The target was a CULT domain-containing protein: MLVGGARSGSWSGSRAKGGDVVSSNILIDIQVYHRYMYLLWLMCYVVLTVPAGSMTLLCRNCGHSIVKGSALTNEKSAKAIRSYNMSILGRNQLVQVFENAVPEKFDVITASTAELELTGKSHIADTWWPNYEWTVCICPRCGFHLGWSFQSGNIQAKVHKSFVGLVLDYLISEGYVNVMTWVPQFGDG

The starting nanobody, numbered sequentially like the target, was: QVQLQESGGGLVQAGGSLRLSCAASGNLSRYRAVGWYRQAPGKEREFVASISALRKTNYADSVKGRFTISRDNAKNTVYLQMNSLKPEDTAVYYCAVTDPGAMGGEGELAYWGQGTQVTVSS

Here is the predicted structure of the unmutated complex.
């Protein structure tokens, strides 16, 4: 998480019998059954969670996960030279177009948080969102420029607001990738 | 820190062609835009062409259809192929690596080469 302010249960079998009568074949069969059920559960879990759970935009350069659809926002800016709406991860999102000094145009979407690395200093000059300082953000895996972090520095308000702007052309949906190939993903231990 | 060196300039007759090269001595950074700019005597420096890390190109109207920018990331080099040259293309040509996050403003662009003279005679 690079954006501040804007800031989180296995089963095993057991013996089912009392008394002194023990059959090693019965115990072996019960343990084999529980191993199969655990392995089947893992395979089901992996298959179900990978294809069903992906609502994420990825870095187009390396495939690193950058932002979940639930974090997408619609932060309007009067500095946009034009804008349009687009369905992104099933959400109606405002896409705003800006031009830098090169010149180069960027189709930008916004999010409350994203998996980005900030690089360099924050700047206020020529900001695309008035009263927000901007800091360049790169993919934490491959270093590709993906957008900017914006942070309100208003001295009169004690409330800090931050969000990120992401270059739409530099992202690709995880759903598009998953349709092409199955990819296992694990989150915790 | 990136150091840039242009080459390939020279004297050419109108209608001729030249290919400029911009070699970087440091990592040309896959996330930076690279551009060509030119400055004729007594004029302000003007944009010619740019290419992004994803090879998206942009051209000034005055050179569209005649100039082609390309990049070879393995060689850390950007090229400007200039065809159908005109006397008004006479200038010192500079390459620059620009910070793609720079939103605008004076004097904020990144690193510049030394320049290479292109002279187009009639």
């Amino acid at each position: 998480m690079l954006v501040g302010g804007a800031r989180s249960g296995s089963w095993s079998g057991s013996r089912a019998k009392g008394g002194d009568v023990v059959s090693s074949n019965i115990l072996i069969d019960i343990q084999v059954y529980h191993r199969y059920m655990y392995l089947l559960w893992l395979m089901c879990y992996v298959v179900l969670t990978v294809p069903a759970g992906s609502m994420t935009l990825l870095c187009r350069n390396c495939g690193h996960s950058i932002v979940k659809g639930s974090a997408l926002t619609n932060e309007k800016s009067a500095k946009a030279i034009r804008s349009y709406n687009m369905s992104i991860l099933g959400r109606n999102q405002l896409v705003q177009v800006f031009e830098n000094a090169v010149p180069e145009k960027f189709d930008v979407i916004t999010a409350s948080t994203a998996e980005l690395e900030l690089t360099g200093k924050s700047h206020i000059a020529d900001t695309w969102w008035p009263n927000y300082e901007w800091t360049v953000c790169i993919c934490p895996r491959c270093g590709f420029h993906l957008g900017w972090s914006f942070q309100s520095g208003n001295i009169q308000a004690k409330v800090h607001k931050s969000f990120v702007g992401l270059v739409l052309d530099y992202l690709i949906s995880e759903g598009y990738v998953n349709v092409m190939t199955w990819v296992p993903q694990f989150g915790d231990g | 820190q990136v150091q840039l060196q242009e080459s390939g300039g020279g004297l050419v007759q109108a209608g001729g062609s030249l290919r400029l090269s911009c070699a970087a001595s440091g990592n040309l950074s896959r996330y930076r835009a690279v551009g060509w700019y030119r400055q004729a005597p007594g004029k302000e420096r003007e944009f010619v062409a740019s290419i992004s890390a994803l090879r998206k190109t942009n051209y000034a109207d005055s050179v569209k259809g005649r100039f082609t920018i390309s990049r070879d990331n393995a060689k850390n080099t950007v090229y400007l192929q200039m065809n159908s040259l005109k006397p008004e293309d006479t200038a010192v040509y500079y390459c620059a690596v620009t910070d793609p996050g720079a939103m605008g403003g004076e004097g904020e662009l990144a690193y510049w080469g030394q320049g290479t003279q292109v002279t187009v005679s009639s």

All structures and effects on binding described here were computed, and none was tested by experiment.

The predicted effect of L54R + M103P was to leave binding about the same. In the binder's CDR2, R54 kept leucine's packing against target F144 and Y170 and added a hydrogen bond to the backbone of target H145. In CDR3, P103 retained an aromatic cluster (target W128, W134, W148 and F150) but lost target D126 and T127. Binder Y31 and A53 also lost their packing, so gains and losses may have canceled. The starting design remained the parent sequence.

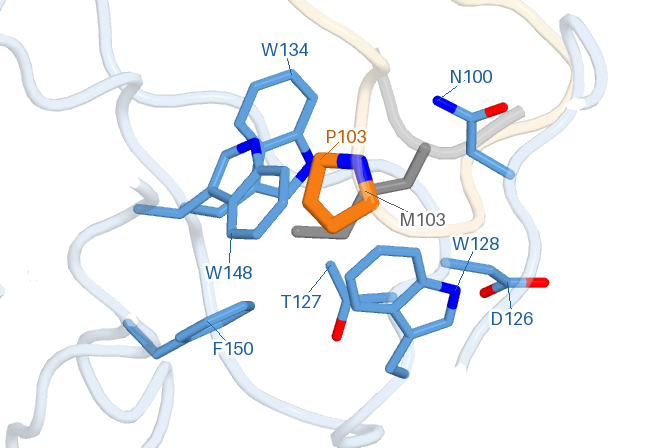
M103P is shown with the old side chain in gray, the new one in orange, and target residues, including W128, W134, W148 and F150, in blue. Throughout, dashed lines are the polar contacts of just the one model drawn; the discussion ignores those that don't recur across predictions.

Variant N58M + G105K had a predicted affinity similar to that of the parent sequence and was not kept. Binder N58 had hydrogen-bonded to the backbone of target P103, while binder G105 had grazed target A101 and D126. The variant could not be placed reliably, leaving its contacts unknown.

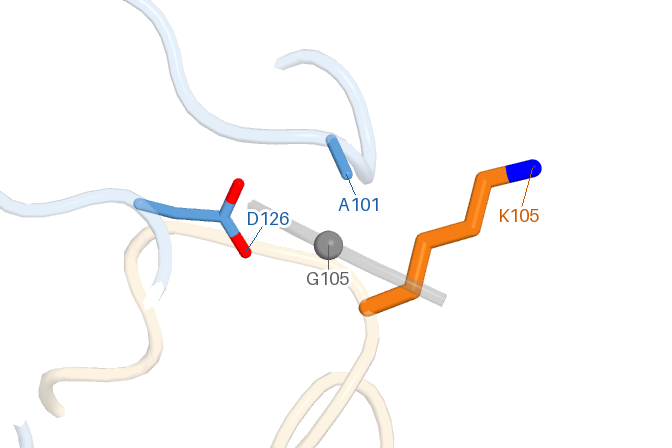
G105K is shown with target A101 and D126.

For L54I + M103P, modeled binding again held steady. Binder I54 preserved the packing on target F144 and Y170, and binder P103 sat against the aromatic cluster, its backbone hydrogen-bonding to target W128. New packing appeared on target W134 and V102, but binder P100 lost target H145. Both nonpolar replacements seemed tolerated, though neither was carried forward.

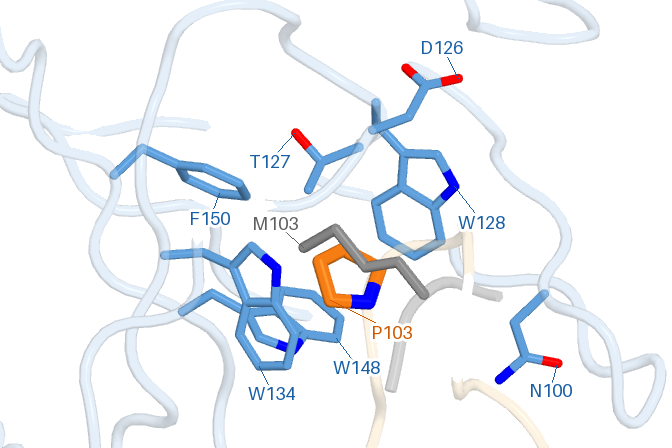
M103P is shown with target T127, W128, W134, W148 and F150.

With S50D + P100I + G101L, the nanobody was predicted to grip the target less well. In the parent sequence, S50 lay at the edge of target V102 and P103, P100 rested on target H145, and the G101 backbone hydrogen-bonded to target W148. No dependable pose emerged. Replacing a rigid proline and a flexible glycine may have reshaped CDR3, and aspartate may have suited its nonpolar neighbors poorly.

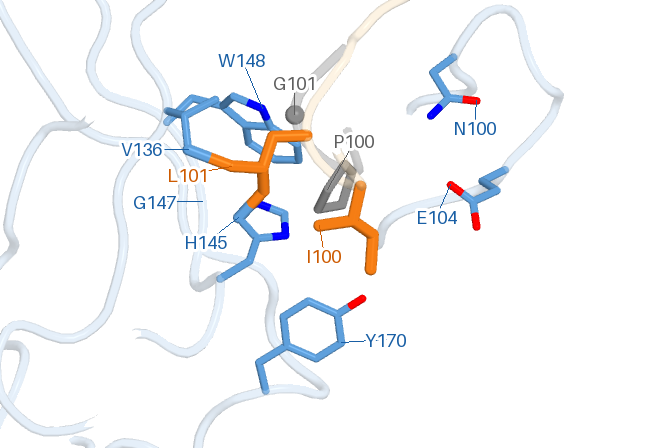
P100I + G101L is shown with target V136, H145 and W148.

The computed effect of Y31F + L54G + A102P was to weaken binding. Binder Y31 and L54 had both contacted target F144, while binder A102 had only brushed target N100, A101 and W134. The new arrangement was uncertain. Glycine removed a packing side chain and proline removed a backbone hydrogen-bond donor, but the cause could not be isolated.

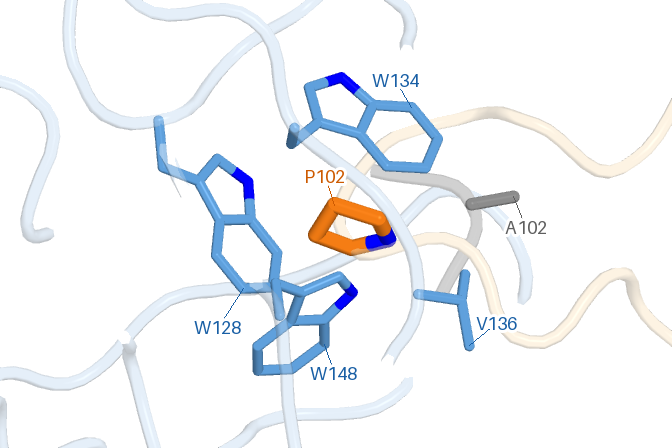
A102P, with the variant overlaid on the earlier design's pose, is shown with target W128, W134, V136 and W148.

Variant Y31M + G101Q + G104Y had lower predicted affinity than the parent sequence. It removed the CDR1 ring that lay on target G143 and F144 and enlarged two CDR3 glycines, one bonded to target W148 and the other near target A101 and D126. Lost packing or a crowded loop was plausible, although the model was too uncertain to show either.

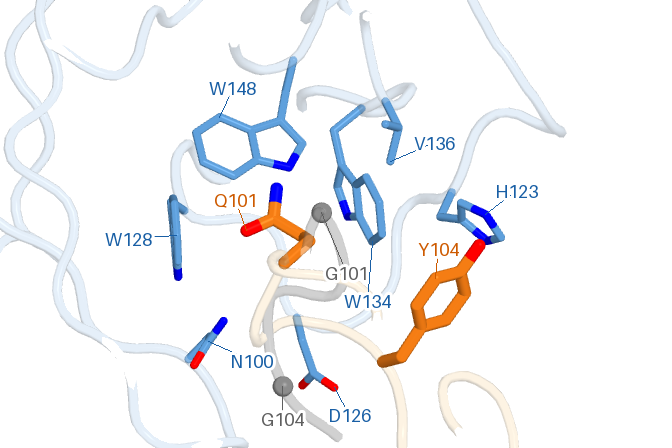
G101Q + G104Y is shown with target H123, D126, W134 and W148.

For S52N + A53P, predicted binding rose. Binder S52 had scarcely reached target E104 and Y170, whereas the longer N52 packed against E104 and hydrogen-bonded to it, an amide being a good donor for a carboxylate. Binder P53 kept alanine's contact with target F144 and may have stiffened CDR2. Their contributions were not separated, and both entered the parent sequence.

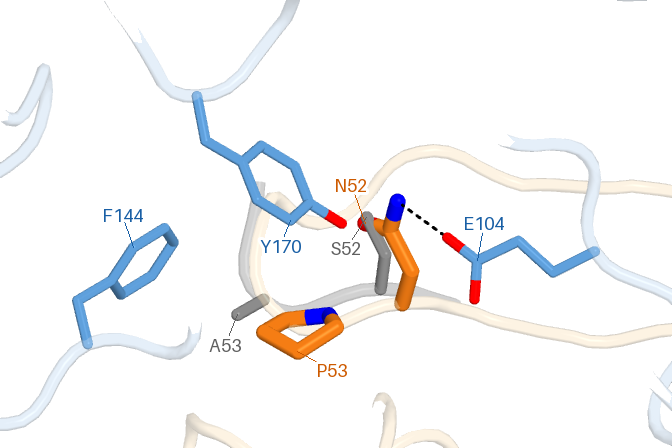
S52N + A53P is shown with target E104, F144 and Y170.

With Y31N + S50D, the nanobody was expected to hold the target far more weakly. Binder Y31 had covered target G143 and F144 and hydrogen-bonded to the backbone of target C142. The variant had no trustworthy pose, but a small amide would probably replace that ring poorly. S50D again introduced a charge where serine had bordered the nonpolar target V102 and P103.

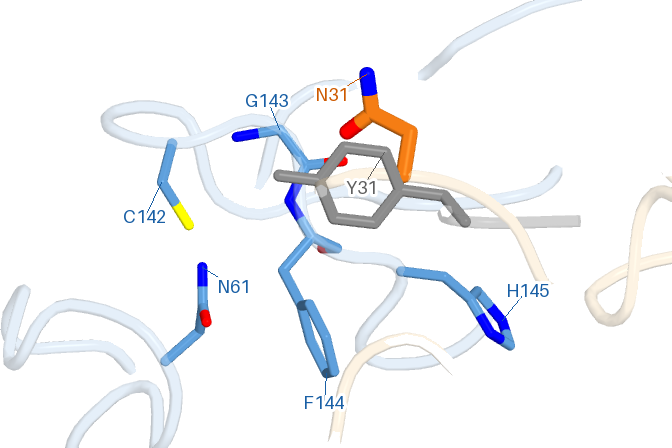
Y31N is shown with target C142, G143 and F144.

The predicted effect of Y31F + L54R + D99N was a large gain in binding. Binder F31 gave up the hydrogen bond to target C142 but stayed on target G143 and F144. Binder R54 kept the packing on target F144 and Y170 while bonding to the backbone of target H145, a double role suited to its long chain and polar tip. Binder N99 settled against target V136, which aspartate had hardly touched, perhaps because a neutral group is easier to bury there. The first two substitutions had appeared in other combinations without benefit, so D99N may have mattered, but it was never tested alone. All three joined the parent sequence.

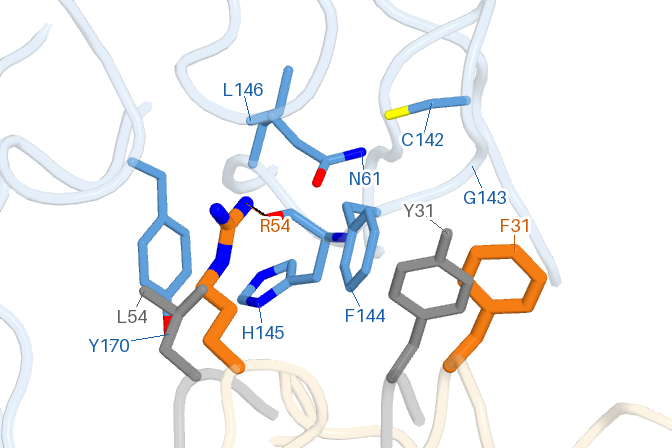
L54R + Y31F is shown with target G143, F144, H145 and Y170.

Variant R30F + G104Y had far lower computed affinity than the parent sequence. Binder position 30 lost its slight contact with target C142 and F144. Binder Y104, unlike glycine, hydrogen-bonded to target H123 and packed against target H123, A125, D126 and W134. These added contacts did not explain the decline; the loop may have needed glycine's backbone freedom.

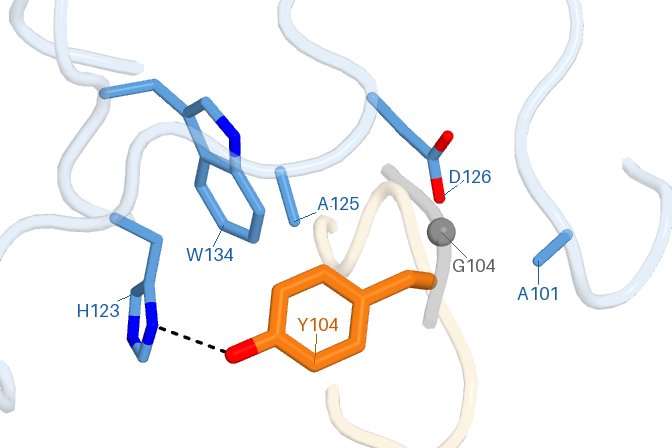
G104Y is shown with target H123, A125, D126 and W134.

For F31S + P53Y + M103N, modeled binding fell sharply. Binder F31 had lain on target G143 and F144, binder P53 had skimmed F144, and binder M103 had nestled against the aromatic cluster. The new contacts could not be established, but exchanging two large hydrophobic side chains for small polar ones probably sacrificed packing, and tyrosine may have crowded CDR2.

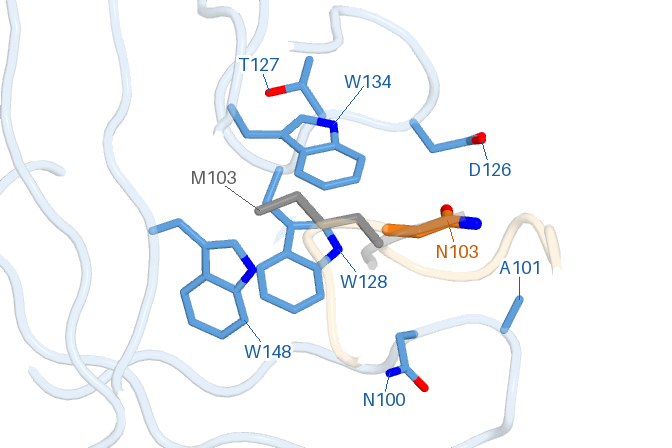
M103N, with the variant overlaid on the earlier design's pose, is shown with target T127, W128, W134 and W148.

With R32N + G105L, the nanobody was predicted to grip the target better. Binder position 32 made no stable target contact before or after. Binder L105 traded glycine's backbone hydrogen bond to target D126 for packing on target A101 and V102, a nonpolar patch suited to leucine. Binder M103 gained a backbone bond to target A101, and binder E108 gained a salt bridge with target K121 and packing on target H123, although binder P100 lost a bond to target N100. This suggested a better-seated CDR3, without excluding an indirect effect of R32N. The variant became the parent sequence.

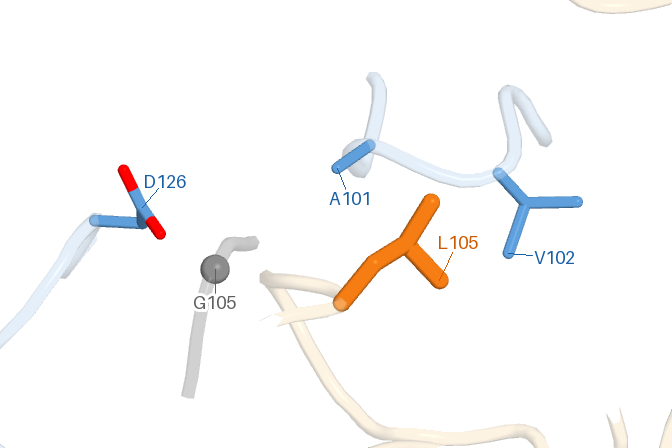
G105L is shown with target A101, V102 and D126.

The modeled effect of F31L + P100R was a large loss of binding. Binder L31 failed to maintain the ring's contacts with target G143 and F144. Binder R100 stayed on target H145 and bonded to the backbone of target G143, but binder R54 lost its bond to H145. The new hydrogen bond apparently could not compensate for the disruption around it.

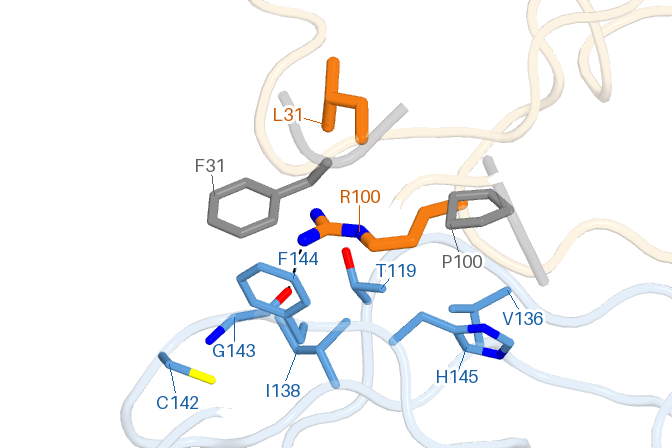
P100R + F31L is shown with target G143, F144 and H145.

Variant N99R + G101D had much lower predicted affinity than the parent sequence. Binder R99 left target V136 and only grazed target T119 and G120. Binder D101 lost glycine's backbone bond to target W148 and lay against target W134 and V136, where shielding a carboxylate from water was probably costly.

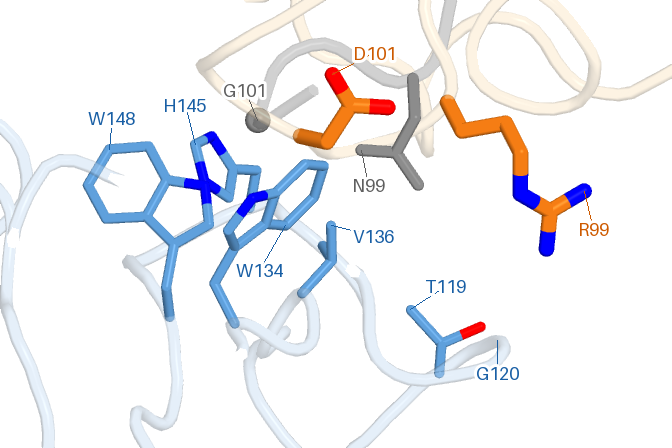
G101D + N99R is shown with target T119, G120, W134, V136 and W148.

For R30F + N58W + A102V, computed binding was about unchanged. Binder F30 remained peripheral. Binder W58 spread across target V102, P103 and E104 and bonded to the backbone of P103, which asparagine had only brushed. Binder V102 kept its backbone bond to target N100 and added packing on target W134. Lost packing by binder N99 and E108 may have offset these gains, and the parent sequence was retained.

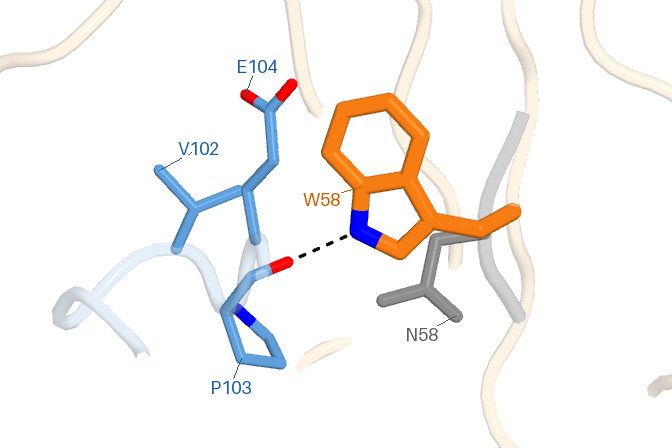
N58W is shown with target V102, P103 and E104.

With T98V + L109F, the nanobody was expected to hold the target about equally well. Like the residues they replaced, binder V98 lightly touched target V102 and binder F109 lay on target H123 and W134. Binder E108 exchanged its salt bridge and packing for a hydrogen bond to target H123, and binder N99 lost target V136. The larger ring offered no evident advantage, and neither substitution was kept.

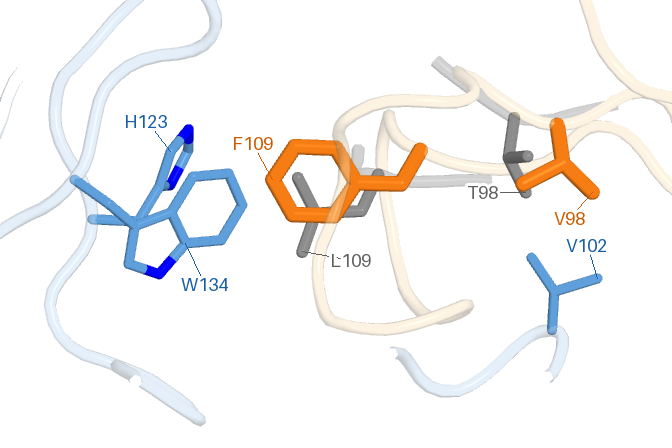
L109F + T98V is shown with target V102, H123 and W134.

The predicted effect of N52S + P100L was to reduce binding. Restoring serine at binder position 52 removed the hydrogen bond to target E104. Binder L100 still contacted target H145, but binder R54 lost its bond there and binder N99 lost target V136. Proline may have helped position these groups, although either substitution could have caused the decline.

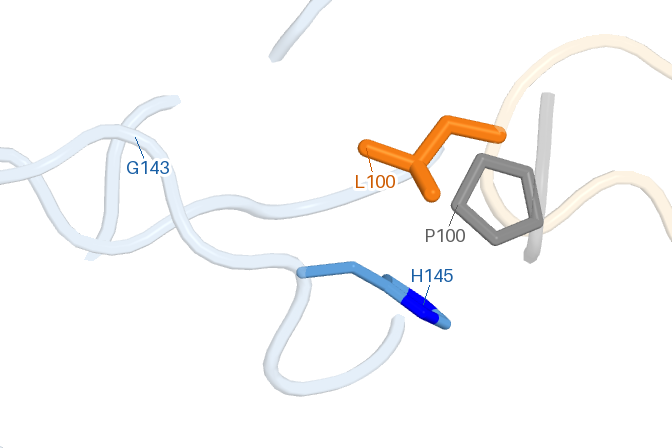
P100L is shown with target G143 and H145.

The best design overall carried Y31F + R32N + S52N + A53P + L54R + D99N + G105L. It had a confidently modeled interface and was predicted to bind far better than the starting nanobody. Its sequence was: QVQLQESGGGLVQAGGSLRLSCAASGNLSRFNAVGWYRQAPGKEREFVASINPRRKTNYADSVKGRFTISRDNAKNTVYLQMNSLKPEDTAVYYCAVTNPGAMGLEGELAYWGQGTQVTVSS

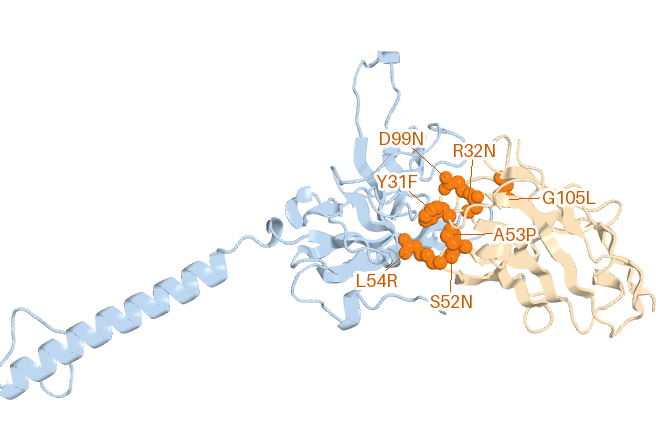
The final complex is shown with the target in pale blue, the binder in pale orange, and side chains that differ from the start as orange spheres.

The predictions favored a binder that covered the target's nonpolar patches and made hydrogen bonds around them. Near target F144, this meant an aromatic ring at binder position 31, a compact proline at 53, and an arginine at 54 that also reached target Y170 and the H145 backbone. Binder N52 supplied an amide for target E104, while framework Y37 and F47 met the stretch around target V102.

In CDR3, the predictions favored a hydrophobic residue at 103 against the target's aromatic cluster, with methionine retained and proline tolerated. They also favored neutral asparagine at 99 near target V136, leucine at 105 on target A101 and V102, and leucine or phenylalanine at 109 on target H123 and W134. The backbones of binder G101 and A102 bonded to target W148 and N100, respectively, whereas the salt bridge from binder E108 appeared replaceable.

The changes to avoid were a nonaromatic residue at binder position 31, aspartate at 50, asparagine at 103, tyrosine at 104, and replacement of P100 or G101. Every variant containing one of these had weaker predicted binding, although each came with other substitutions. Added contacts alone did not ensure a predicted gain.